# Fitting a minibinder to a twin-arginine translocation pathway signal protein

How can a small protein cover greasy side chains while satisfying the charged and polar groups among them? That is the problem posed by a largely helical site on this target, a twin-arginine translocation pathway signal protein from Hyphomicrobiales, or possibly one domain of it.

Target sequence: MRLIDKRVTVTRRGLIASGGVGLVAMTVLPGGMIAGANGAWAATADALKPETFATLVQMARDLYPHDRLADKYYAIAITGLDAKAREDAGLQTLLEDGATGLNEAAQGRQGRNYADVAWEADRVAILSDMQESPFFQTVRGHMITGLYNQKEVWAIFGYEGESASYGGYLHRGFDDIDWLDQV

Starting minibinder, 94 residues: MKAVEFFEKNKEKLVEELKKKYPDIEIVKVLLIVNGLDREEYEDVSWYEVIVLVKNIGDLHDKSIEIDGFSVHFFAPENFSENAANIVAEYRLR

The predicted pose of the binder on its target:
């Protein structure tokens, strides 16, 4: 029996297939606002440029891709990072310069800014080139607490583990969940 | 897998070092978590991400530290779901 190396195919193909294109639809509005598709969410960039905020939201999803998490949870995580940058000028500079560098790398590789690169595999390749940078490490580290320490995310993963087939169909509000458990 | 292998070899030392750094820490579990770039497999990765579940978390919720090749984050058990698909190994303490 011949061994077939499926590790690379399963790992990267699984992530890419699960995320599809994986683009976060965002519109930058006046006053530092960023709006998600069809008004599904909105955020205000306070310390960061709105374009930097939007770039970081896309990076956040690419770093921790979960098919069952709506884009708003990644935007909430980046809102937390923006709040930290408001209190830390060094962090603000690191994030602004890092987003500029990320977009320059995306322009070099793909001819467009990072959040406009259509394929997740191409965005991941750009991120992989900078994974040792303080910028990458700062955003990666923040996402652990910024994403996974959200109450709604805990509920979604609880349902994702128990009923992944229901995750995208059921409303994830805590009130709705309580009604479903009456047996 | 190299990340799981590194974790299995070093998880006890990690816990020992955490207890030295935080003598009152009450560790429940250590979880190995991967990101979307790679499930790692490469010896030259500069870190491996771990979630350390602690009972009386206090100020640890604000800390991120690096020990012995691990990037360590702290959560209270009630503030983290162990069902995330990117958790690939665990070390449970008594």
């Amino acid at each position: 029996m011949r061994l077939i190396d499926k590790r690379v195919t399963v790992t990267r193909r699984g992530l890419i297939a699960s995320g599809g294109v994986g683009l976060v639809a965002m519109t930058v509005l006046p006053g530092g606002m960023i709006a998600g598709a069809n008004g599904a969410w909105a955020a205000t960039a306070d310390a960061l440029k709105p374009e930097t905020f939007a770039t970081l939201v896309q990076m956040a999803r690419d770093l921790y891709p979960h098919d069952r998490l709506a884009d708003k949870y990644y935007a909430i995580a980046i809102t937390g990072l923006d709040a930290k940058a408001r209190e830390d000028a060094g962090l603000q500079t690191l994030l602004e310069d890092g987003a500029t560098g990320l977009n320059e790398a995306a322009q070099g590789r793909q001819g467009r800014n990072y959040a406009d690169v259509a394929w997740e595999a191409d965005r991941v390749a750009i991120l992989s080139d900078m994974q040792e940078s303080p910028f990458f490490q700062t955003v990666r580290g923040h996402m652990i607490t910024g994403l996974y320490n959200q109450k709604e995310v805990w509920a979604i993963f609880g349902y994702e583990g128990e009923s992944a087939s229901y995750g995208g169909y059921l409303h994830r509000g805590f009130d709705d969940i309580d009604w479903l458990d009456q047996v | 897998m190299k990340a799981v292998e590194f974790f299995e070899k070093n998880k006890e030392k990690l816990v020992e070092e955490l207890k030295k750094k935080y003598p009152d820490i009450e560790i429940v579990k250590v979880l190995l978590i991967v990101n979307g770039l790679d499930r790692e497999e490469y010896e030259d990765v500069s870190w491996y991400e771990v979630i350390v579940l602690v009972k009386n978390i206090g100020d640890l919720h604000d800390k991120s530290i690096e020990i012995d090749g691990f990037s360590v984050h702290f959560f209270a058990p009630e503030n983290f779901s162990e069902n995330a698909a990117n958790i690939v190994a665990e070390y449970r303490l008594r």

The target offers hydrophobic surface at Leu63, Phe136, Ile144, Tyr148, Trp154 and Phe157, alongside charges at Glu132 and Arg140. All structures and binding effects here are computed estimates that only experiments could confirm. Every swap is in the binder, and each mutant is built on and compared with the baseline, the best design so far.

## Mutant 1

Problem: What does R39W/I51T/S81I do to the starting design?

Solution: It is predicted to bind much worse. Binder Arg39 has no stable partner, Ile51 grazes target Ile144, and Ser81 rests on target Trp154. The mutant finds no reliable binding position, so its new contacts are unknown and no single swap can be blamed.

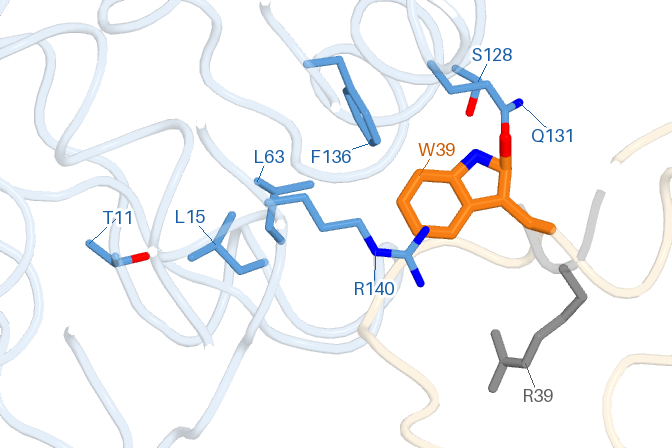
R39W near target Ser128, Gln131 and Phe136, with the old side chain gray, the new one orange and target residues blue. The close-ups each come from a single predicted structure, whose polar contacts are dashed; the text goes by what most predictions agree on, which may be fewer bonds.

## Mutant 2

Problem: How does F75Y fare on its own?

Solution: It is expected to reduce affinity sharply. Binder Phe75, on a strand, lies against target Ile144, Thr145 and Asn149. Tyrosine adds only a hydroxyl, yet the complex becomes uncertain. Perhaps this spot has neither room nor a partner for that group.

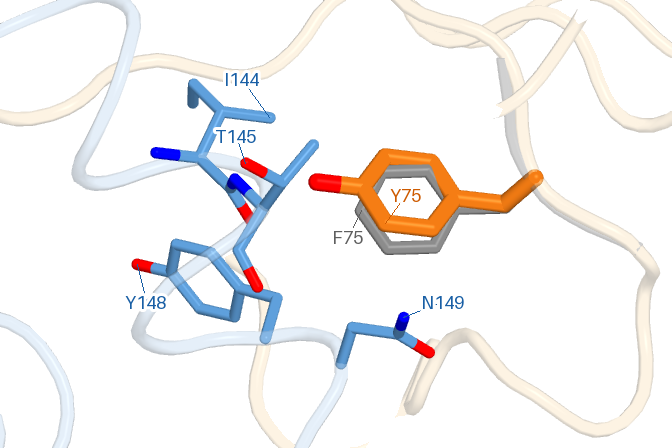
F75Y beside target Ile144, Thr145, Tyr148 and Asn149.

## Mutant 3

Problem: What follows from E49A/F75Y/S81F?

Solution: The combination is expected to hurt badly, and no dependable complex emerges. Binder Glu49 forms a salt bridge with target Arg140 and a hydrogen bond to Tyr64, which alanine's methyl cannot do. Since F75Y is damaging alone, the cost of E49A or of the larger ring at 81 remains unclear.

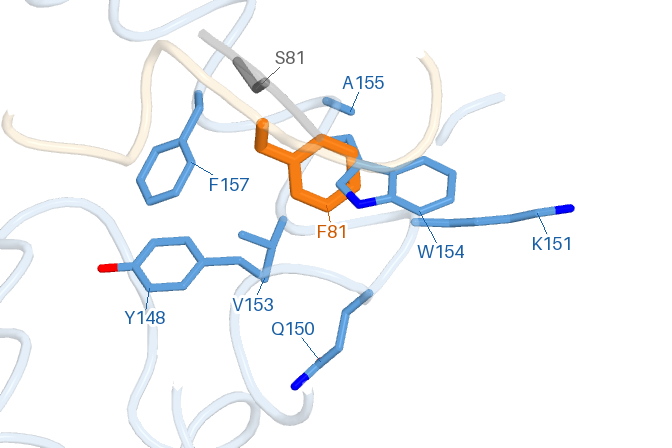
S81F near target Val153, Trp154 and Phe157.

## Mutant 4

Problem: How does W47F/E49V/F75K compare with the baseline?

Solution: This mutant is predicted to bind far worse, with no trustworthy placement. The swaps shrink the binder ring lying on target Phe136 and Arg140, remove the acid paired with Arg140, and put a charge where a ring covers target Ile144. Any could contribute.

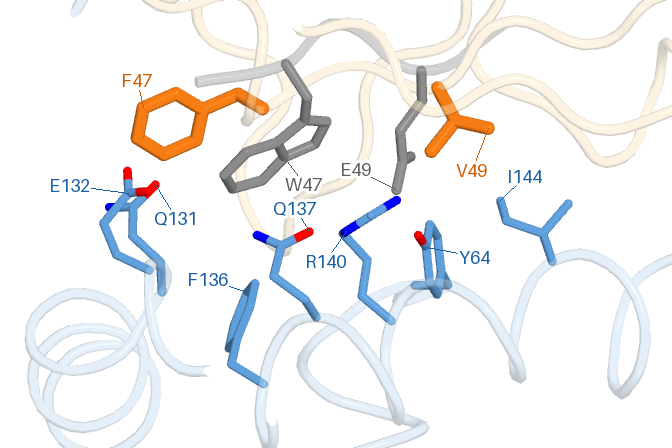
W47F/E49V near target Tyr64, Phe136 and Arg140.

## Mutant 5

Problem: What is the effect of H61S?

Solution: It is expected to reduce affinity. Neither histidine nor serine at this loop position holds a steady target contact, so the effect is presumably indirect. The binder shifts: its Ile33 and Asn86 lose target Tyr148, while Ala84 gains that ring. Binder Ser81 and Ala84 also gain hydrogen bonds, to target Gly158 and His66 respectively.

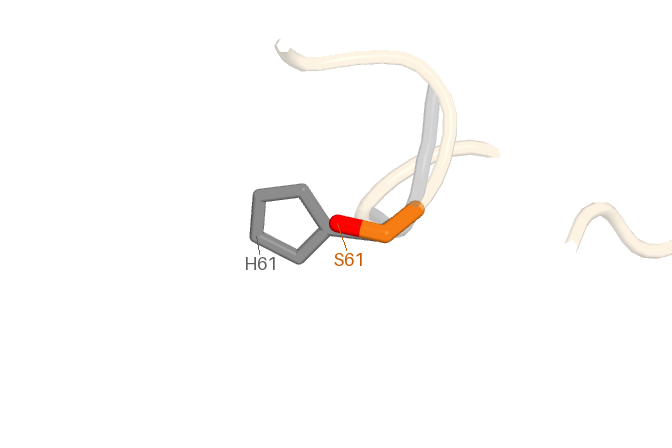
H61S, with no target residue close enough to draw.

## Mutant 6

Problem: What happens with D38E/E49Q/N79G?

Solution: These swaps are expected to hurt severely, leaving the binding position unresolved. Glutamine resembles binder Glu49 but lacks the charge for a salt bridge to target Arg140. Glycine removes the side chain resting on target Trp154, while binder Asp38 has no steady contact to lose. The missing charge is a plausible but unisolated cause.

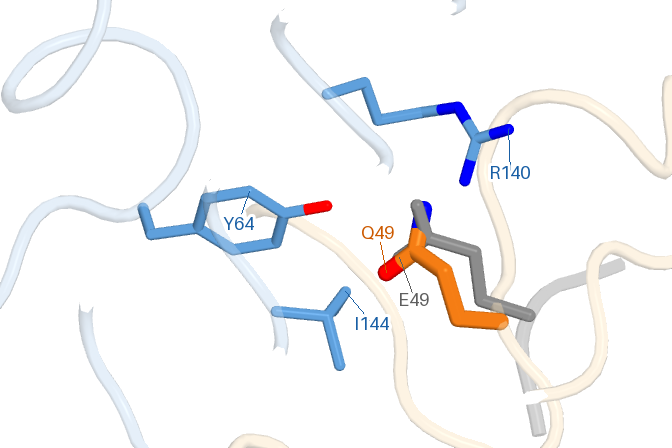
E49Q near target Tyr64, Arg140 and Ile144.

## Mutant 7

Problem: Where does S46E/E66R/E78D leave the design?

Solution: It is predicted to bind worse. Binder Ser46 hydrogen-bonds to target Glu132, whereas Glu46 sets negative charge against negative charge, a likely penalty. Binder positions 66 and 78 only brush the target before and after. The binder also moves, losing hydrogen bonds to target Tyr64 and Arg140.

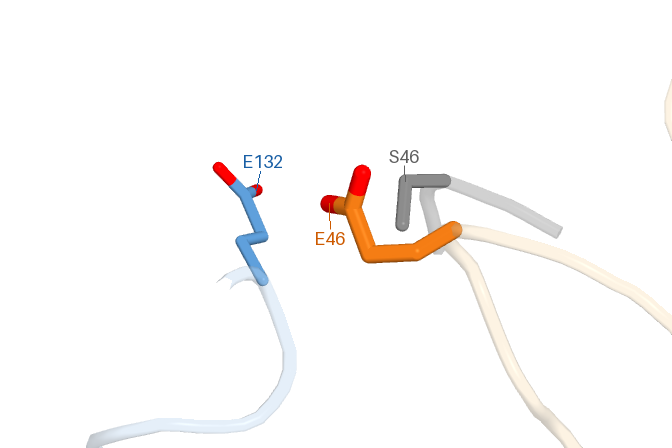
S46E beside target Glu132.

## Mutant 8

Problem: What does G36A/E49D/A84M do?

Solution: It is expected to enhance affinity and becomes the baseline. In a binder loop, Ala84 touches only target Phe157, but the longer, flexible Met84 reaches Tyr148, Val153 and Trp154 too, and its backbone hydrogen-bonds to target His66. Binder Ala36 keeps glycine's backbone bond to target Leu63 and adds packing on Leu63 and Pro65.

Binder Asp49 retains the salt bridge to target Arg140 and meets Ile144, giving up the hydrogen bond to Tyr64. As the binder shifts, its Ile33 moves from target Tyr148 to Ile144. Better hydrophobic coverage probably contributes, though the swaps share the credit.

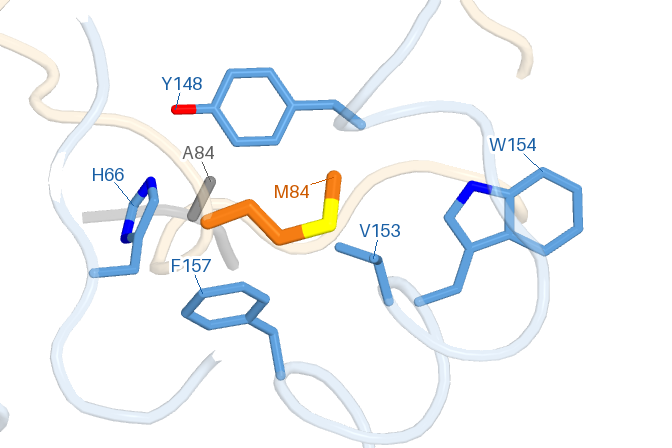
A84M among target His66, Tyr148, Val153, Trp154 and Phe157.

## Mutant 9

Problem: How does N35R/D49S/H61Y fare?

Solution: It is expected to reduce affinity greatly, and no credible complex forms. Binder Asn35 nestles against target Leu63 and Tyr64, where arginine would bring bulk and positive charge near target Arg140. Ser49 cannot keep the salt bridge, and binder His61 only skims target Asn149. Their separate effects are unknown.

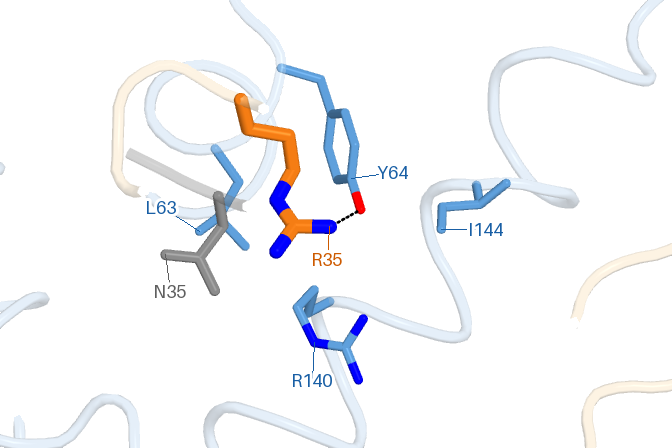
N35R near target Leu63, Tyr64 and Arg140.

## Mutant 10

Problem: What comes of N35P/R39K/H73Y?

Solution: This mutant is predicted to bind better, and all its swaps carry forward. Binder Pro35 keeps asparagine's contacts with target Leu63 and Tyr64 and adds Arg140; its nonpolar ring may also stiffen the loop. Binder Lys39 meets target Gln131, where arginine has no steady partner.

On the strand, binder Tyr73 keeps histidine's contact with target Ile144 and trades Gly141 for Thr145. Binder Trp47 gains a hydrogen bond to the target Gln131 backbone, although Leu37 leaves target Val124 and Leu127. No swap can be singled out.

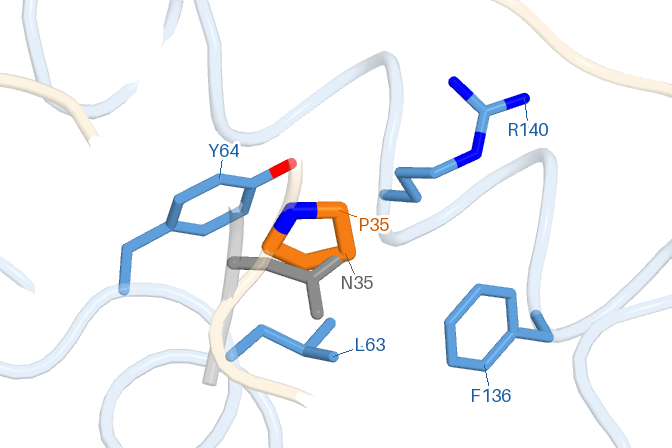
N35P beside target Leu63, Tyr64, Phe136 and Arg140.

## Mutant 11

Problem: What is the effect of D49W alone?

Solution: It is expected to hurt greatly, and the binder has no convincing placement. Binder Asp49 pairs with target Arg140 and lies against Ile144. Tryptophan removes the charge and adds considerable bulk. Other uncharged replacements also fare poorly, albeit in combinations, suggesting that the charge matters.

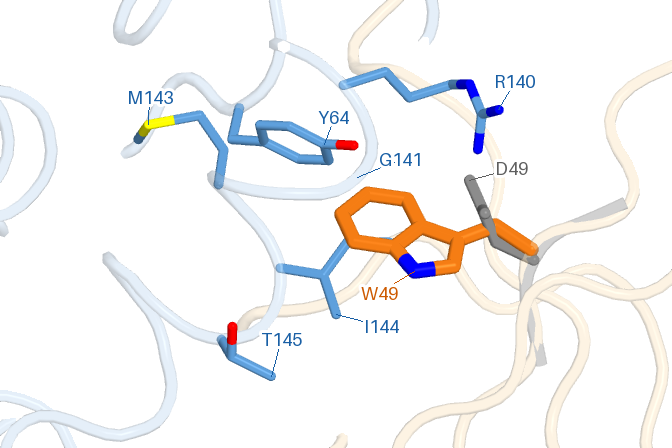
D49W near target Tyr64, Arg140 and Ile144.

## Mutant 12

Problem: How does A36N/D38N/D49T compare?

Solution: It is predicted to bind much worse. Binder Asn36 adds hydrogen bonds to target Glu120 and the Asp62 backbone, while position 38 stays peripheral. Binder Thr49 still touches target Ile144, but offers Arg140 a hydrogen bond in place of a salt bridge. The binder shifts, its Ile33 and Pro35 leaving target Ile144 and Arg140 respectively. The new bonds apparently cannot offset these losses.

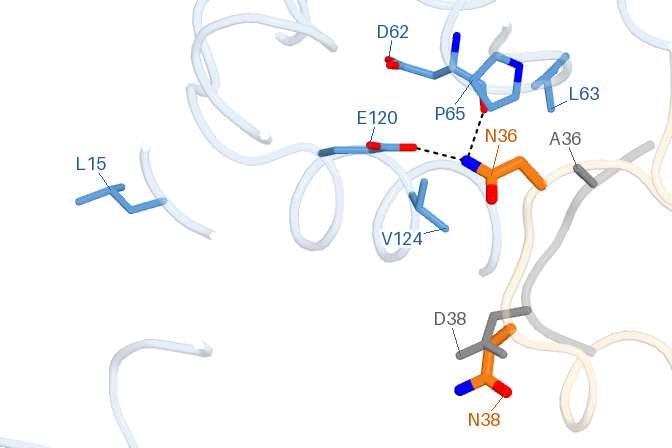
A36N/D38N near target Asp62, Leu63, Pro65, Glu120 and Val124.

## Mutant 13

Problem: What follows from F75M/N83Y/E90R?

Solution: The set is expected to reduce affinity substantially. Binder Phe75 now covers target Tyr148 and Asn149, but methionine keeps only Tyr148. Binder Tyr83 touches target Phe157 as asparagine does, and Arg90 gains target Phe174. The binder moves, breaking its Met84 backbone bonds to target His66 and Tyr148. That loss or the poorer fit at 75 may be responsible.

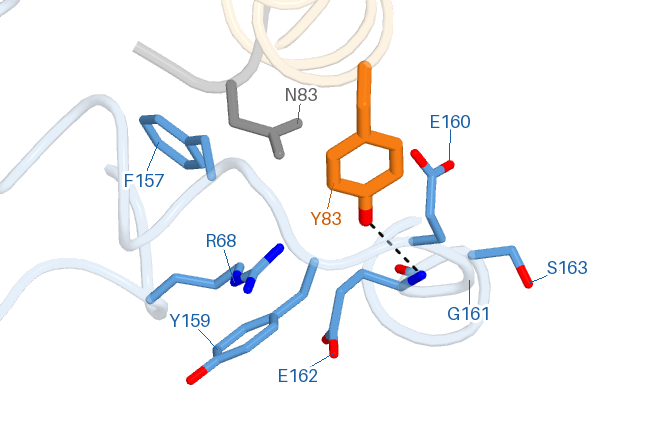
N83Y near target Phe157, Tyr159 and Glu160.

## Mutant 14

Problem: What happens with A36K/E40K/D49P?

Solution: This mutant is predicted to bind far worse, without a settled binding position. Lysine puts a long, charged chain where binder Ala36 tucks against target Pro65. Proline removes the acid facing target Arg140 and may distort the binder's strand. Binder Glu40 has no stable contact, so its role is unclear.

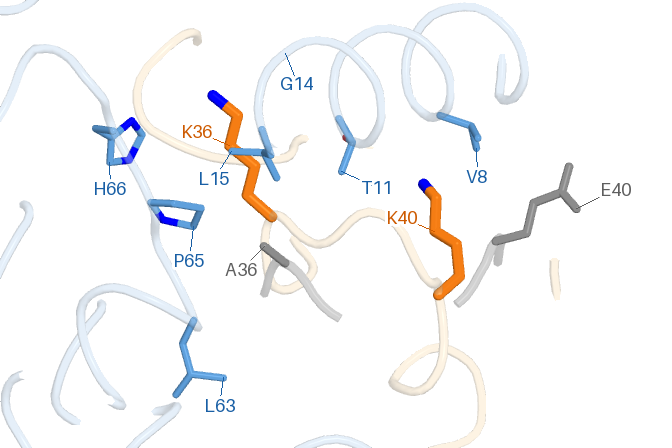
A36K/E40K near target Leu15, Leu63, Pro65 and His66.

## Mutant 15

Problem: What does L37E/D49S/N83A do?

Solution: It is expected to hurt considerably, and the complex cannot be placed with confidence. Binder Leu37 lies on target Gln131 and Phe136, where burying glutamate would probably be costly. Ser49 again forfeits the salt bridge, and Ala83 shortens a side chain touching target Phe157.

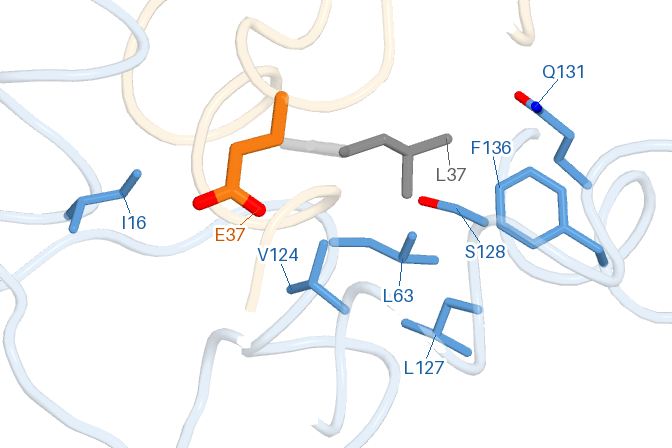
L37E near target Leu127, Gln131 and Phe136.

## Mutant 16

Problem: Where does P35K/E40W/N79L leave the design?

Solution: It is expected to reduce affinity steeply and yields no reliable complex. Lysine replaces the compact binder Pro35 with a positive charge near target Arg140, echoing N35R. Leucine alters binder Asn79, which rests on target Trp154 and bonds to it through the backbone, and Trp40 adds bulk at a noncontacting position. Keeping Asp49 is evidently not enough.

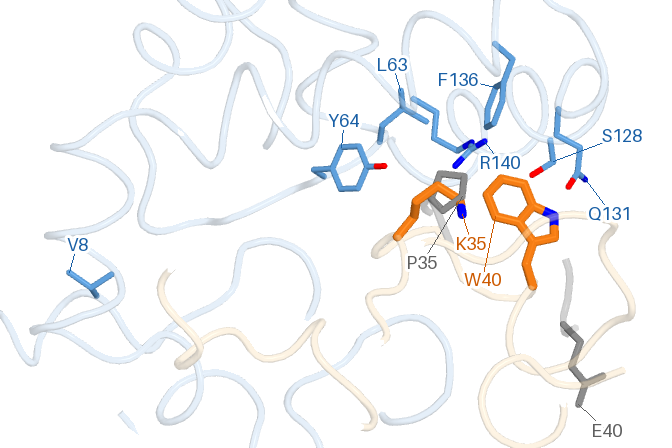
P35K/E40W near target Leu63, Tyr64, Phe136 and Arg140.

## Mutant 17

Problem: What is the effect of V45I?

Solution: It is expected to help and becomes the baseline. Valine and isoleucine at this loop position both just graze target Gln131 and Glu132, so direct contact does not explain the gain. The binder shifts: its Lys39 and Trp47 gain hydrogen bonds to target Gln131 and Glu132 respectively, while Pro35 leaves target Arg140 and Leu37 leaves Gln131. The extra carbon may act by reseating the loop.

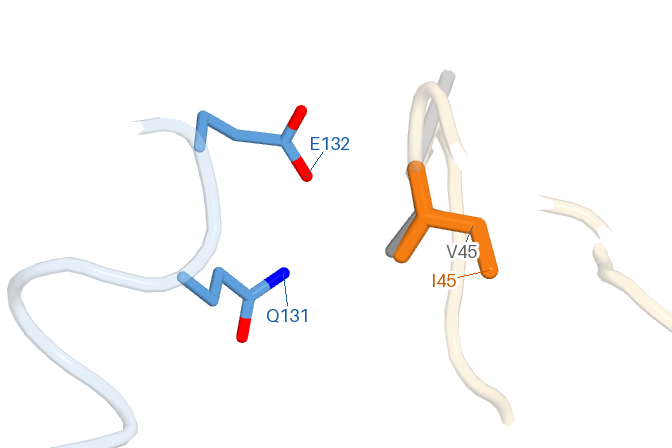
V45I beside target Gln131 and Glu132.

## What this target wants

The best design carries N35P/G36A/R39K/V45I/E49D/H73Y/A84M. It is predicted to bind far better than the start, with a confidently modelled interface.

Final sequence: MKAVEFFEKNKEKLVEELKKKYPDIEIVKVLLIVPALDKEEYEDISWYDVIVLVKNIGDLHDKSIEIDGFSVYFFAPENFSENMANIVAEYRLR

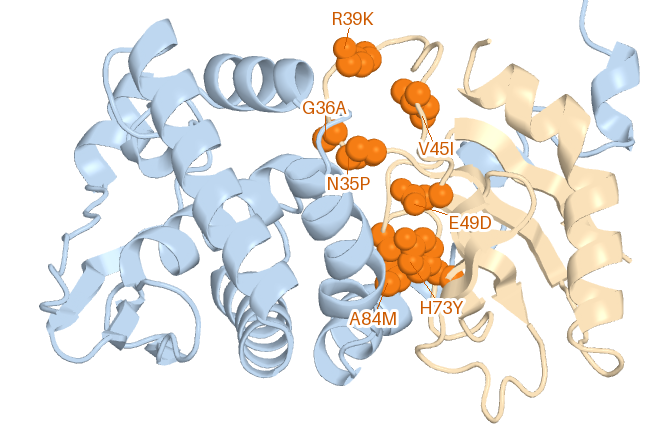
The final complex, with the target pale blue, the binder pale orange and side chains that differ from the start as orange spheres.

The predictions favor an acid at binder position 49, paired with target Arg140, and phenylalanine at 75, against target Tyr148 and Asn149. Flexible, nonpolar Met84 suits target Tyr148 and Phe157, while binder Ile33 and Tyr73 cover target Ile144. Binder Asn79 and Asn83 rest on target Trp154 and Phe157.

Compact residues are favored at binder 35 and 36, beside target Leu63, Tyr64 and Pro65, with hydrophobic Leu37 and Trp47 on target Phe136. Binder Lys39, Ser46 and Trp47 supply hydrogen bonds around target Gln131 and Glu132, perhaps helped by isoleucine at 45.

Single swaps argue against tyrosine at binder 75, tryptophan at 49 and serine at 61. Combinations suggest, less firmly, avoiding any uncharged residue at 49, long positive side chains at 35 or 36, and acids at 37 or 46.